The target is a DUF1508 domain-containing protein from Methylobacterium.

Target sequence: MHFQIRQDGDRWSWVLLGEADETIAESDQTFPSAAQASAAALAFAHLVARAGKSLTVTPSGTLPGTLL

Starting antibody Fv, with heavy (HC) and light (LC) chains each numbered sequentially: VH: EVQLVESGGGLVQPGGSLRLSCVASGLLSPYYVESWVRQAPGKGLEWVSAIWSRIGQTYYSDSVKGRFTISRDSSMNTLYLQMDSLRVEDTAVYFCARQDLDIEGGGVDYYPYFEYWGQGTLVTVSS VL: QSVVTQPPSVSAAPGQKVTISCSGGSFNIGRFSVSWYQQLPGTAPKLLIYDNNKRPSGIPDRFSGSKSGTSATLDITGLQTGDEADYYCGTEGPGDSFFVFGGGTKLTVL

Computed backbone of the complex, before any changes:
């Protein structure tokens, strides 16, 4: 799995891709820069790591990213 | 706090290659951005490249895209800059710089700056 | 030419105040926070100000920063001979440009 930072016009977003490049998750907002999208991706990775220790997953879109 | 030590500078001919290293030590967070910043003799600071921890995202200035590669060995806390197809205008002191991130804020309103700096390593590209 | 500009030099006497300007545009300083760096002769840069006006630990309050619109300023009061250095502002650039520095300002203390 790996993150990809994408540009659409003057806005940026992140996507988490699986081994077959299938979309696993994506940002639910856009950012004014590639650096801010990267920070948001890192924050999402941190939240997922913390959630994995608790084994509590909520499939609603209340996190910075949305699981698909 | 955090200490950064660069190495690998030297004299190289145009078209040559060189790899710089930067070893980080001290109170290290797993959430950071590390950069290379260069300064040509008698000139100002120029950001060169950055790499994000964990996600591995990289960025390059237009002046070095396709010629330089930033990478990191997290087990050794070492940042690298592979410099290929070197030009005379790449002559500079190369600094390693780092920003530790407060990730508890969820990454919102992130702005880059350089919190820690090494002392630099000189690269001279000359015939 | 840097897209973020600073005066090439400023000077003032010991004990006086100096203001260093940093001028950019709507796609850099107008959008993003400004940081300031001091580079003493023959040394590495040091962070003075981040997030427009915040001081890291160990930076005295005679260094202060501000930002308005597409411009930022660094104020240094109570000038000391040890403040003689080059000063750089910097901010995030447009697009995927991670960071851009101003051209630098040489401070001379006379």
């Amino acid at each position: 799995m790996h993150f990809q930072i994408r540009q659409d016009g003057d806005r940026w977003s992140w996507v988490l891709l699986g081994e077959a490049d299938e979309t696993i998750a994506e940002s639910d907002q856009t950012f004014p820069s590639a650096a801010q999208a990267s920070a948001a991706a890192l924050a999402f990775a941190h939240l997922v790591a913390r959630a994995g220790k608790s084994l509590t997953v909520t499939p609603s879109g209340t996190l910075p990213g949305t699981l698909l | 706090e955090v200490q950064l030590v660069e190495s690998g500078g030297g004299l190289v001919q145009p078209g040559g290659s060189l790899r710089l290293s930067c070893v980080a030590s001290g109170l290290l967070s797993p959430y950071y951005v590390e950069s290379w910043v260069r300064q040509a003799p008698g000139k100002g600071l120029e950001w060169v490249s950055a790499i994000w921890s964990r996600i591995g995202q990289t960025y390059y200035s237009d002046s070095v895209k396709g010629r330089f590669t930033i990478s990191r060995d997290s087990s050794m806390n070492t940042l690298y800059l592979q410099m290929d197809s070197l030009r005379v205008e790449d002559t500079a002191v190369y600094f390693c710089a780092r920003q530790d991130l407060d990730i508890e804020g969820g990454g919102v309103d992130y702005y880059p700056y350089f919190e820690y700096w090494g002392q630099g390593t000189l690269v001279t590209v000359s015939s | 030419q840097s897209v973020v500009t600073q005066p090439p030099s400023v000077s003032a006497a010991p004990g006086q105040k100096v203001t260093i300007s940093c001028s950019g545009g709507s796609f850099n300083i107008g959008r993003f926070s400004v940081s300031w760096y001091q580079q003493l002769p023959g040394t590495a840069p040091k962070l003075l100000i981040y997030d427009n006006n915040k001081r890291p630990s160990g930076i005295p309050d005679r260094f202060s920063g501000s930002k308005s619109g597409t411009s930022a300023t660094l104020d240094i009061t109570g000038l000391q001979t040890g403040d003689e250095a080059d000063y750089y502002c910097g901010t995030e650039g447009p697009g995927d440009s991670f960071f851009v520095f101003g051209g630098g300002t040489k401070l001379t203390v006379l």

Every structure and outcome described here is a computational prediction, not a measurement.

## Mutant 1

HC Y59 packs against target A34 and hydrogen-bonds to its backbone and to S38. LC R31 forms a salt bridge with target D10, and LC F98 rests on A35. How does HC Y59H + LC R31Y + LC F98I compare with its parent, the starting design?

Result: It ranks far worse, and the parent stays. No reliable complex emerges. Losing the charge pair and shrinking two contacting side chains are plausible causes, but cannot be separated.

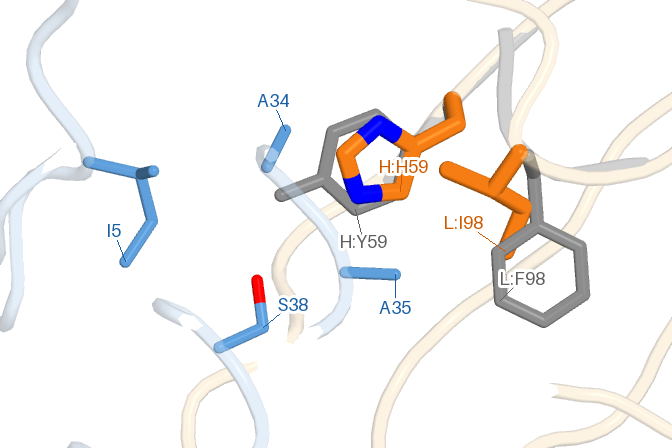
HC Y59H and LC F98I overlaid on the parent's pose near target A34, A35 and S38, with old side chains gray, new ones orange and target residues blue. Here and below, any dashes link polar atoms that lie close in one sampled model; the discussion ignores those that don't recur across predictions.

## Mutant 2

LC R31 pairs with target D10, LC E92 hydrogen-bonds to S33, and LC G95 grazes W12, S33 and A34. What follows from LC R31W + LC E92Y + LC G95E?

Result: The combination is predicted to be strongly deleterious and is dropped. Its placement is uncertain. Bulky rings replace charged contacts, and glutamate may not fit where glycine sits.

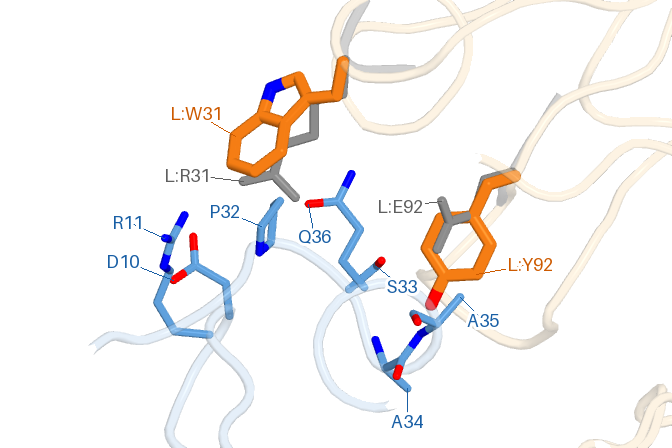
LC R31W and E92Y overlaid on the parent's pose near target D10, P32 and S33.

## Mutant 3

HC W52 lies against target A35, S38, A39 and L42. LC E92 bonds to S33, and LC D96 packs against W12. How does HC W52F + LC E92T + LC D96F fare?

Result: It ranks better and becomes the parent. HC F52 keeps target S38 and A39, LC T92 only brushes S33, and LC F96 packs against W12. HC V108 gains contact with target F31 and a backbone hydrogen bond to Q36. Phenylalanine probably suits a tryptophan neighbor better than aspartate does, though no substitution is isolated.

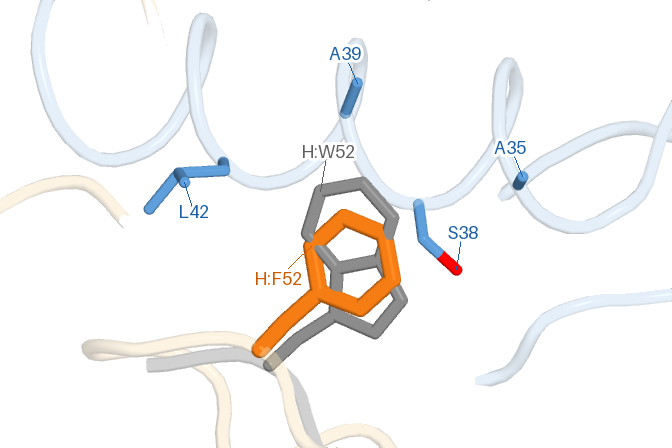
HC W52F beside target A35, S38, A39 and L42.

## Mutant 4

HC L101 grazes target L42, LC R31 pairs with D10, and LC F96 contacts W12. What happens with HC L101M + LC R31L + LC F96W?

Result: The parent is kept, as this mutant ranks far worse and has no dependable pose. Leucine cannot form the salt bridge, and tryptophan may be too large at LC 96.

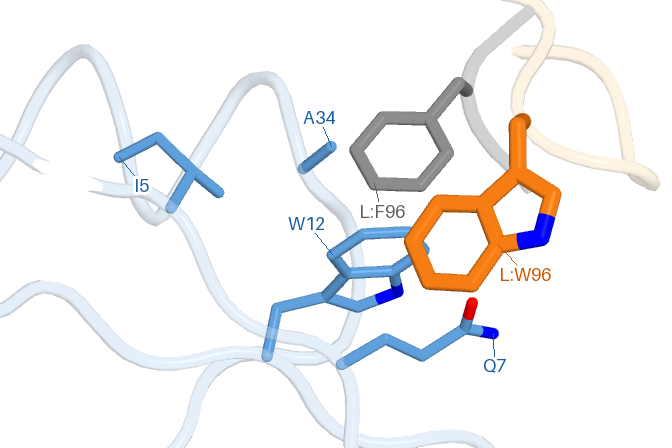
LC F96W overlaid on the parent's pose near target I5, Q7, W12 and A34.

## Mutant 5

HC I55 nestles against target F3, S38, A41 and L42, while HC Y111 lightly touches Q36. What is the effect of HC I55L + HC Y111Q?

Result: The pair is predicted to be deleterious and is discarded. HC L55 trades target S38 for A45, and HC Q111 makes no lasting target contact, although LC R31 gains a hydrogen bond to the D10 backbone. Isoleucine's shape may fit better, or the lost tyrosine may have supported its loop.

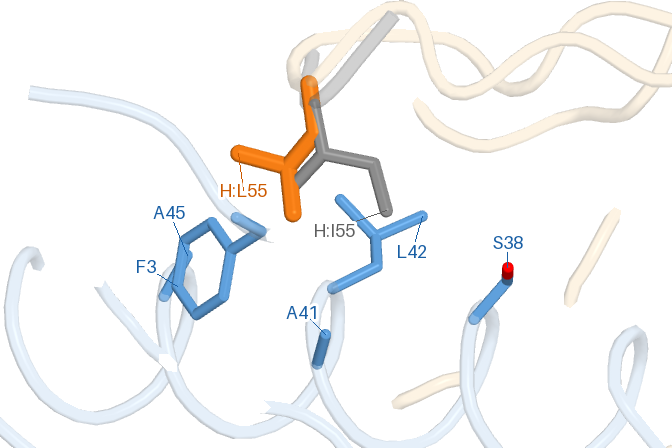
HC I55L among target F3, S38, A41, L42 and A45.

## Mutant 6

HC Y31 packs against target L42 and H46, hydrogen-bonding to the latter. HC P112 contacts A35, and LC T92 brushes S33. Where does HC Y31D + HC P112F + LC T92E rank?

Result: It ranks better, and all three substitutions carry forward. HC D31 preserves the tyrosine's contacts, HC F112 covers target A35, Q36 and A39, and the restored LC E92 hydrogen-bonds to S33 and Q36. HC R54 gains a hydrogen bond to H46, while HC V108 loses its hold on target F31 and Q36. Broader helix coverage and added polar contacts probably share the credit.

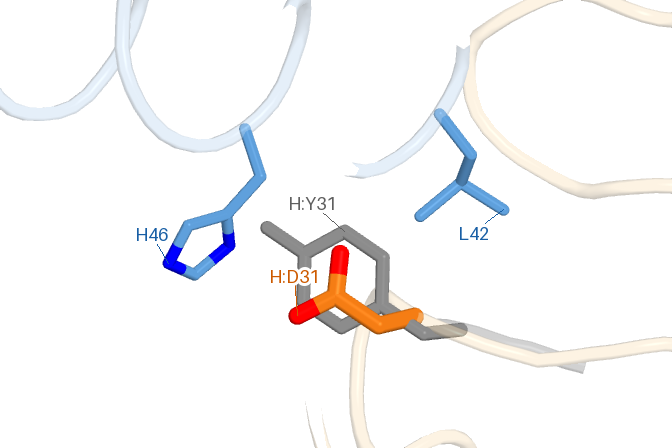
HC Y31D beside target L42 and H46.

## Mutant 7

LC F32 lies on target P32 and S33, and LC F96 on W12 and A34. What does LC F32I + LC F96V do?

Result: The change is predicted to be roughly neutral, so the parent stands. LC I32 has no steady contact, and LC V96 only skims its partners. A new backbone hydrogen bond between LC G95 and target A34 may offset the lost packing.

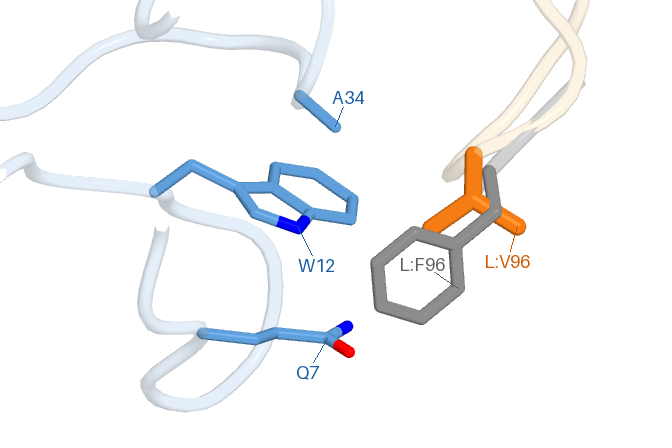
LC F96V near target Q7, W12 and A34.

## Mutant 8

HC Y32 grazes target L42. HC R54 packs along L42, A45 and H46 and hydrogen-bonds to H46. HC Y110 contacts A39 and bonds through its backbone to Q36. How does HC Y32L + HC R54S + HC Y110T compare?

Result: It ranks far worse and is set aside. HC L32 and T110 keep their predecessors' contacts, but HC S54 merely brushes target L42, and HC L101 loses its packing there. Serine's short reach is the likeliest cause, though unproven.

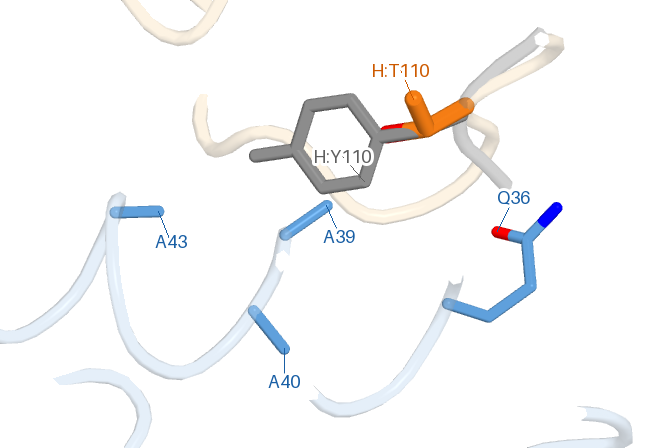
HC Y110T beside target Q36, A39, A40 and A43.

## Mutant 9

HC F52 now covers target A35, S38, A39 and L42. HC I55 contacts F3, S38 and A41, and HC D109 skims Q36. What comes of HC F52I + HC I55M + HC D109F?

Result: A strongly deleterious effect is predicted, leaving the parent in place. The complex cannot be modelled with confidence. Reshaping two neighboring hydrophobic contacts may spoil the fit against the target helix.

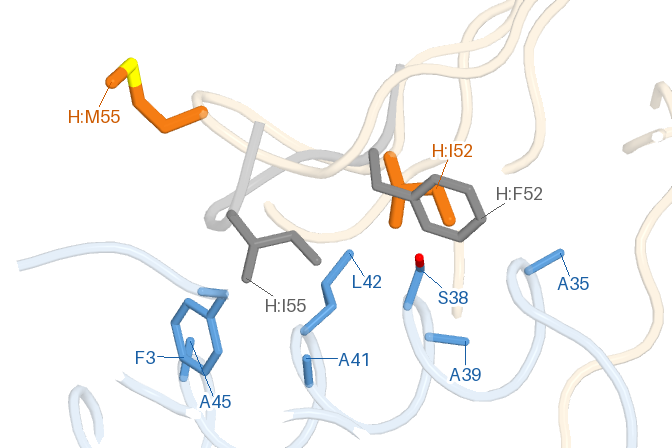
HC F52I and I55M overlaid on the parent's pose near target F3, S38, A39 and L42.

## Mutant 10

HC I55 contacts target F3, S38 and A41. HC Y110 meets Q36 and A39, and HC F112 covers both along with A35. How does HC I55L + HC Y110Q + HC F112N perform?

Result: This mutant ranks far worse, yields no trustworthy pose and is dropped. Polar amides are probably poor replacements for rings lying on alanines. HC I55L, shared with mutant 5, may also contribute.

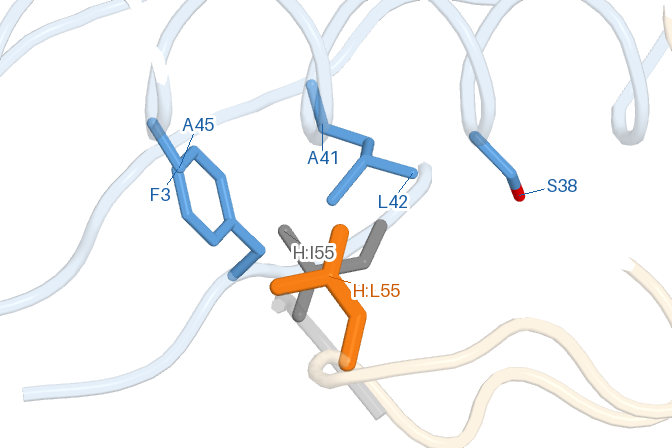
HC I55L near target F3, S38, A41 and L42.

## Mutant 11

HC Y59 packs against and hydrogen-bonds to target A34 and S38, while HC F112 spans A35, Q36 and A39. What is expected of HC Y59W + HC F112Q?

Result: The pair is predicted to be strongly deleterious, so the parent remains. HC W59 contacts target A34 and A35 without the hydrogen bonds, and HC Q112 retains only A35. HC Q57 leaves I5, and HC Y110 loses its bond to Q36. Tryptophan's bulk and thinner helix coverage apparently outweigh a renewed salt bridge from LC R31 to D10.

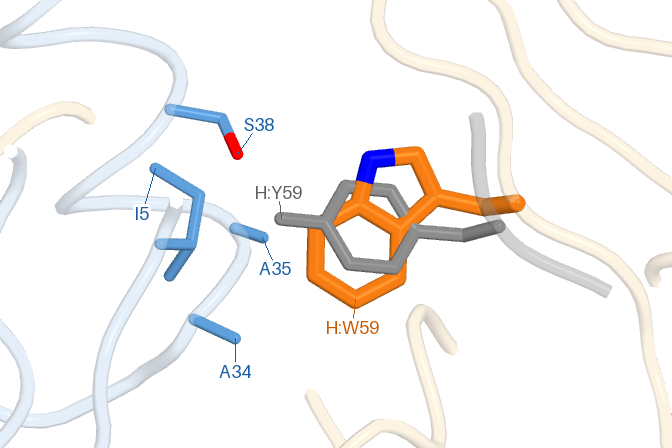
HC Y59W near target I5, A34, A35 and S38.

## Mutant 12

HC Y32 grazes target L42, HC Y59 engages A34 and S38, and LC F98 rests on A35. Where does HC Y32W + HC Y59W + LC F98M land?

Result: It ranks far worse and is discarded. HC W32 still only grazes target L42, and LC M98 has little contact with A35. HC W59 again sits on A34 and A35 while HC Q57 loses I5, a repeat suggesting that tryptophan disturbs this corner.

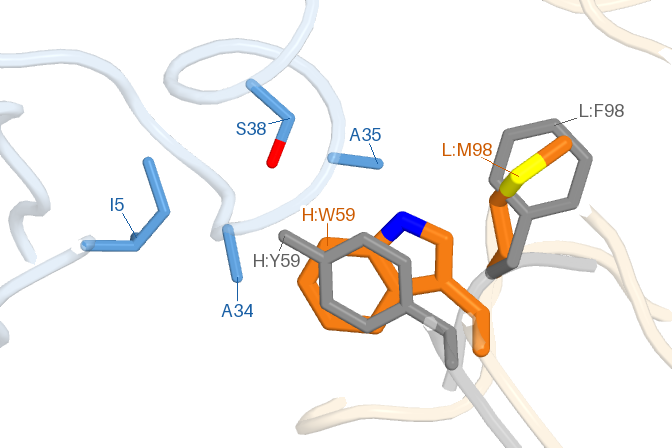
HC Y59W and LC F98M near target I5, A34, A35 and S38.

## Mutant 13

HC L101 now packs against target L42, and LC F98 against A35. What does HC L101M + LC F98Y change?

Result: It ranks about level with the parent, which is retained. HC M101 leaves target L42 and brushes A39, while LC Y98 keeps A35. New packing by HC Y110 on A40 and a backbone bond from LC G95 to A34 may compensate. This tolerance suggests that mutant 4 suffered mainly from its LC substitutions.

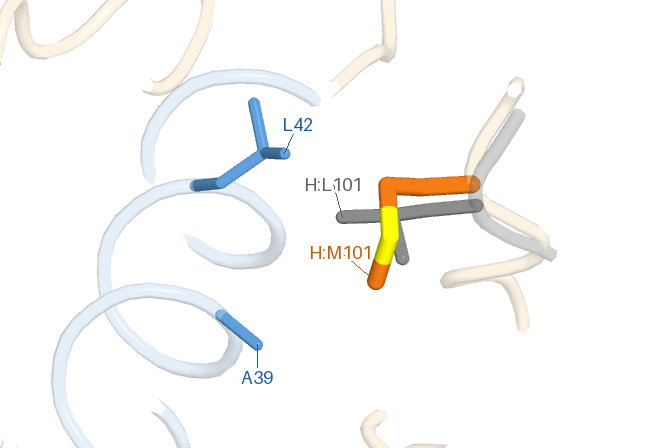
HC L101M near target A39 and L42.

## Mutant 14

HC D31 contacts target L42 and hydrogen-bonds to H46. HC Q57 packs against I5 and S38, and LC R31 only brushes D10 and P32 in this parent. How does HC D31F + HC Q57L + LC R31G fare?

Result: The combination is predicted to be strongly deleterious and is not kept. HC L57 adds target F3, but LC G31 makes no steady contact. HC F31 keeps its packing without the hydrogen bond, and HC R54 also loses its bond to H46. Leaving that histidine without these partners may cost more than the added packing returns.

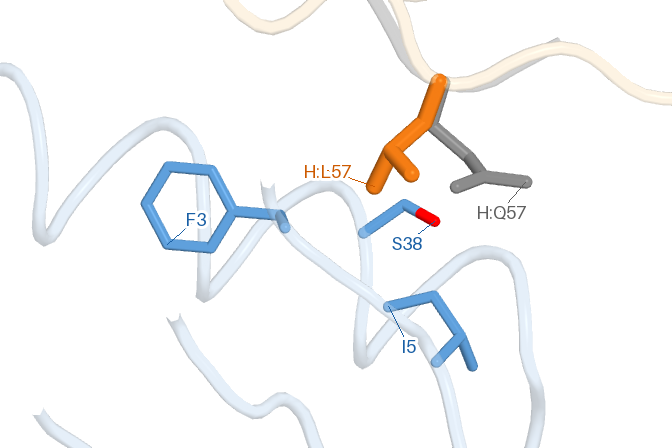
HC Q57L beside target F3, I5 and S38.

## Mutant 15

HC Y59 packs against target S38 and A34, hydrogen-bonding to both, and LC F32 lies on P32 and S33. What is the outcome of HC Y59M + LC F32Y?

Result: It ranks better and replaces the parent. HC M59 keeps only the packing on target A34, so the tyrosine's hydrogen bonds are dispensable here. LC Y32 retains its packing and adds a hydrogen bond to the P32 backbone, while LC F96 gains I5. HC Y110 loses its bond to Q36. The added hydroxyl and the flexible methionine could each help.

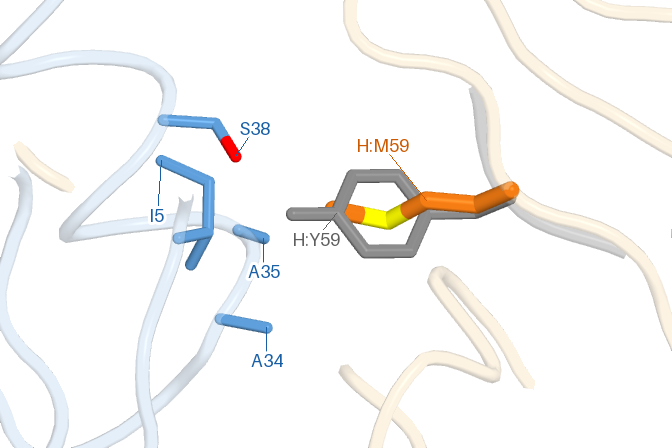
HC Y59M near target I5, A34, A35 and S38.

## The resulting design

Mutant 15 is the best overall, ranking far better than the start, with a confidently predicted interface. It carries HC Y31D + HC W52F + HC Y59M + HC P112F + LC F32Y + LC D96F.

Final sequence: VH: EVQLVESGGGLVQPGGSLRLSCVASGLLSPDYVESWVRQAPGKGLEWVSAIFSRIGQTMYSDSVKGRFTISRDSSMNTLYLQMDSLRVEDTAVYFCARQDLDIEGGGVDYYFYFEYWGQGTLVTVSS VL: QSVVTQPPSVSAAPGQKVTISCSGGSFNIGRYSVSWYQQLPGTAPKLLIYDNNKRPSGIPDRFSGSKSGTSATLDITGLQTGDEADYYCGTEGPGFSFFVFGGGTKLTVL

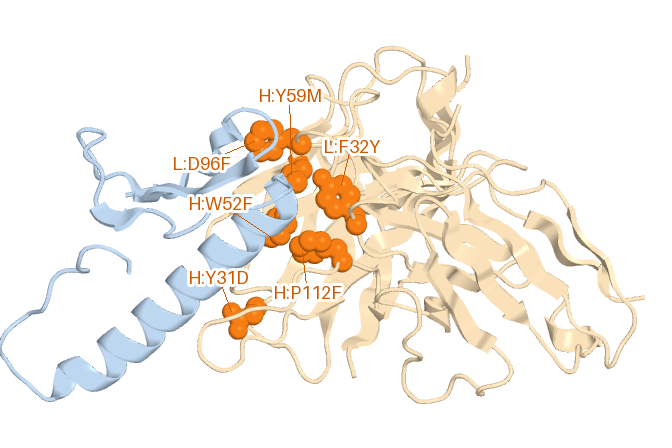
The final complex, with the target pale blue, the binder pale orange and side chains that differ from the start as orange spheres.

## What this target wants

The predictions favor hydrophobic coverage of the target's alanine-rich helix from A34 to H46. Rings at HC 52, 110 and 112 and LC 98 lie over its small side chains, while HC L101 and I103 meet L42. HC I55 reaches target F3, HC M59 covers A34, and LC F96 contacts I5 and W12.

Around that patch, they favor polar partners: HC D31 and R54 for target H46, LC E92 for S33 and Q36, LC Y32 for the P32 backbone, and LC R31 for D10.

They disfavor replacing LC R31 or HC I55, shortening HC R54, and placing tryptophan at HC 59 or polar amides at HC 112. Because every mutant combines substitutions, these preferences remain inferences, firmest where a pattern recurs.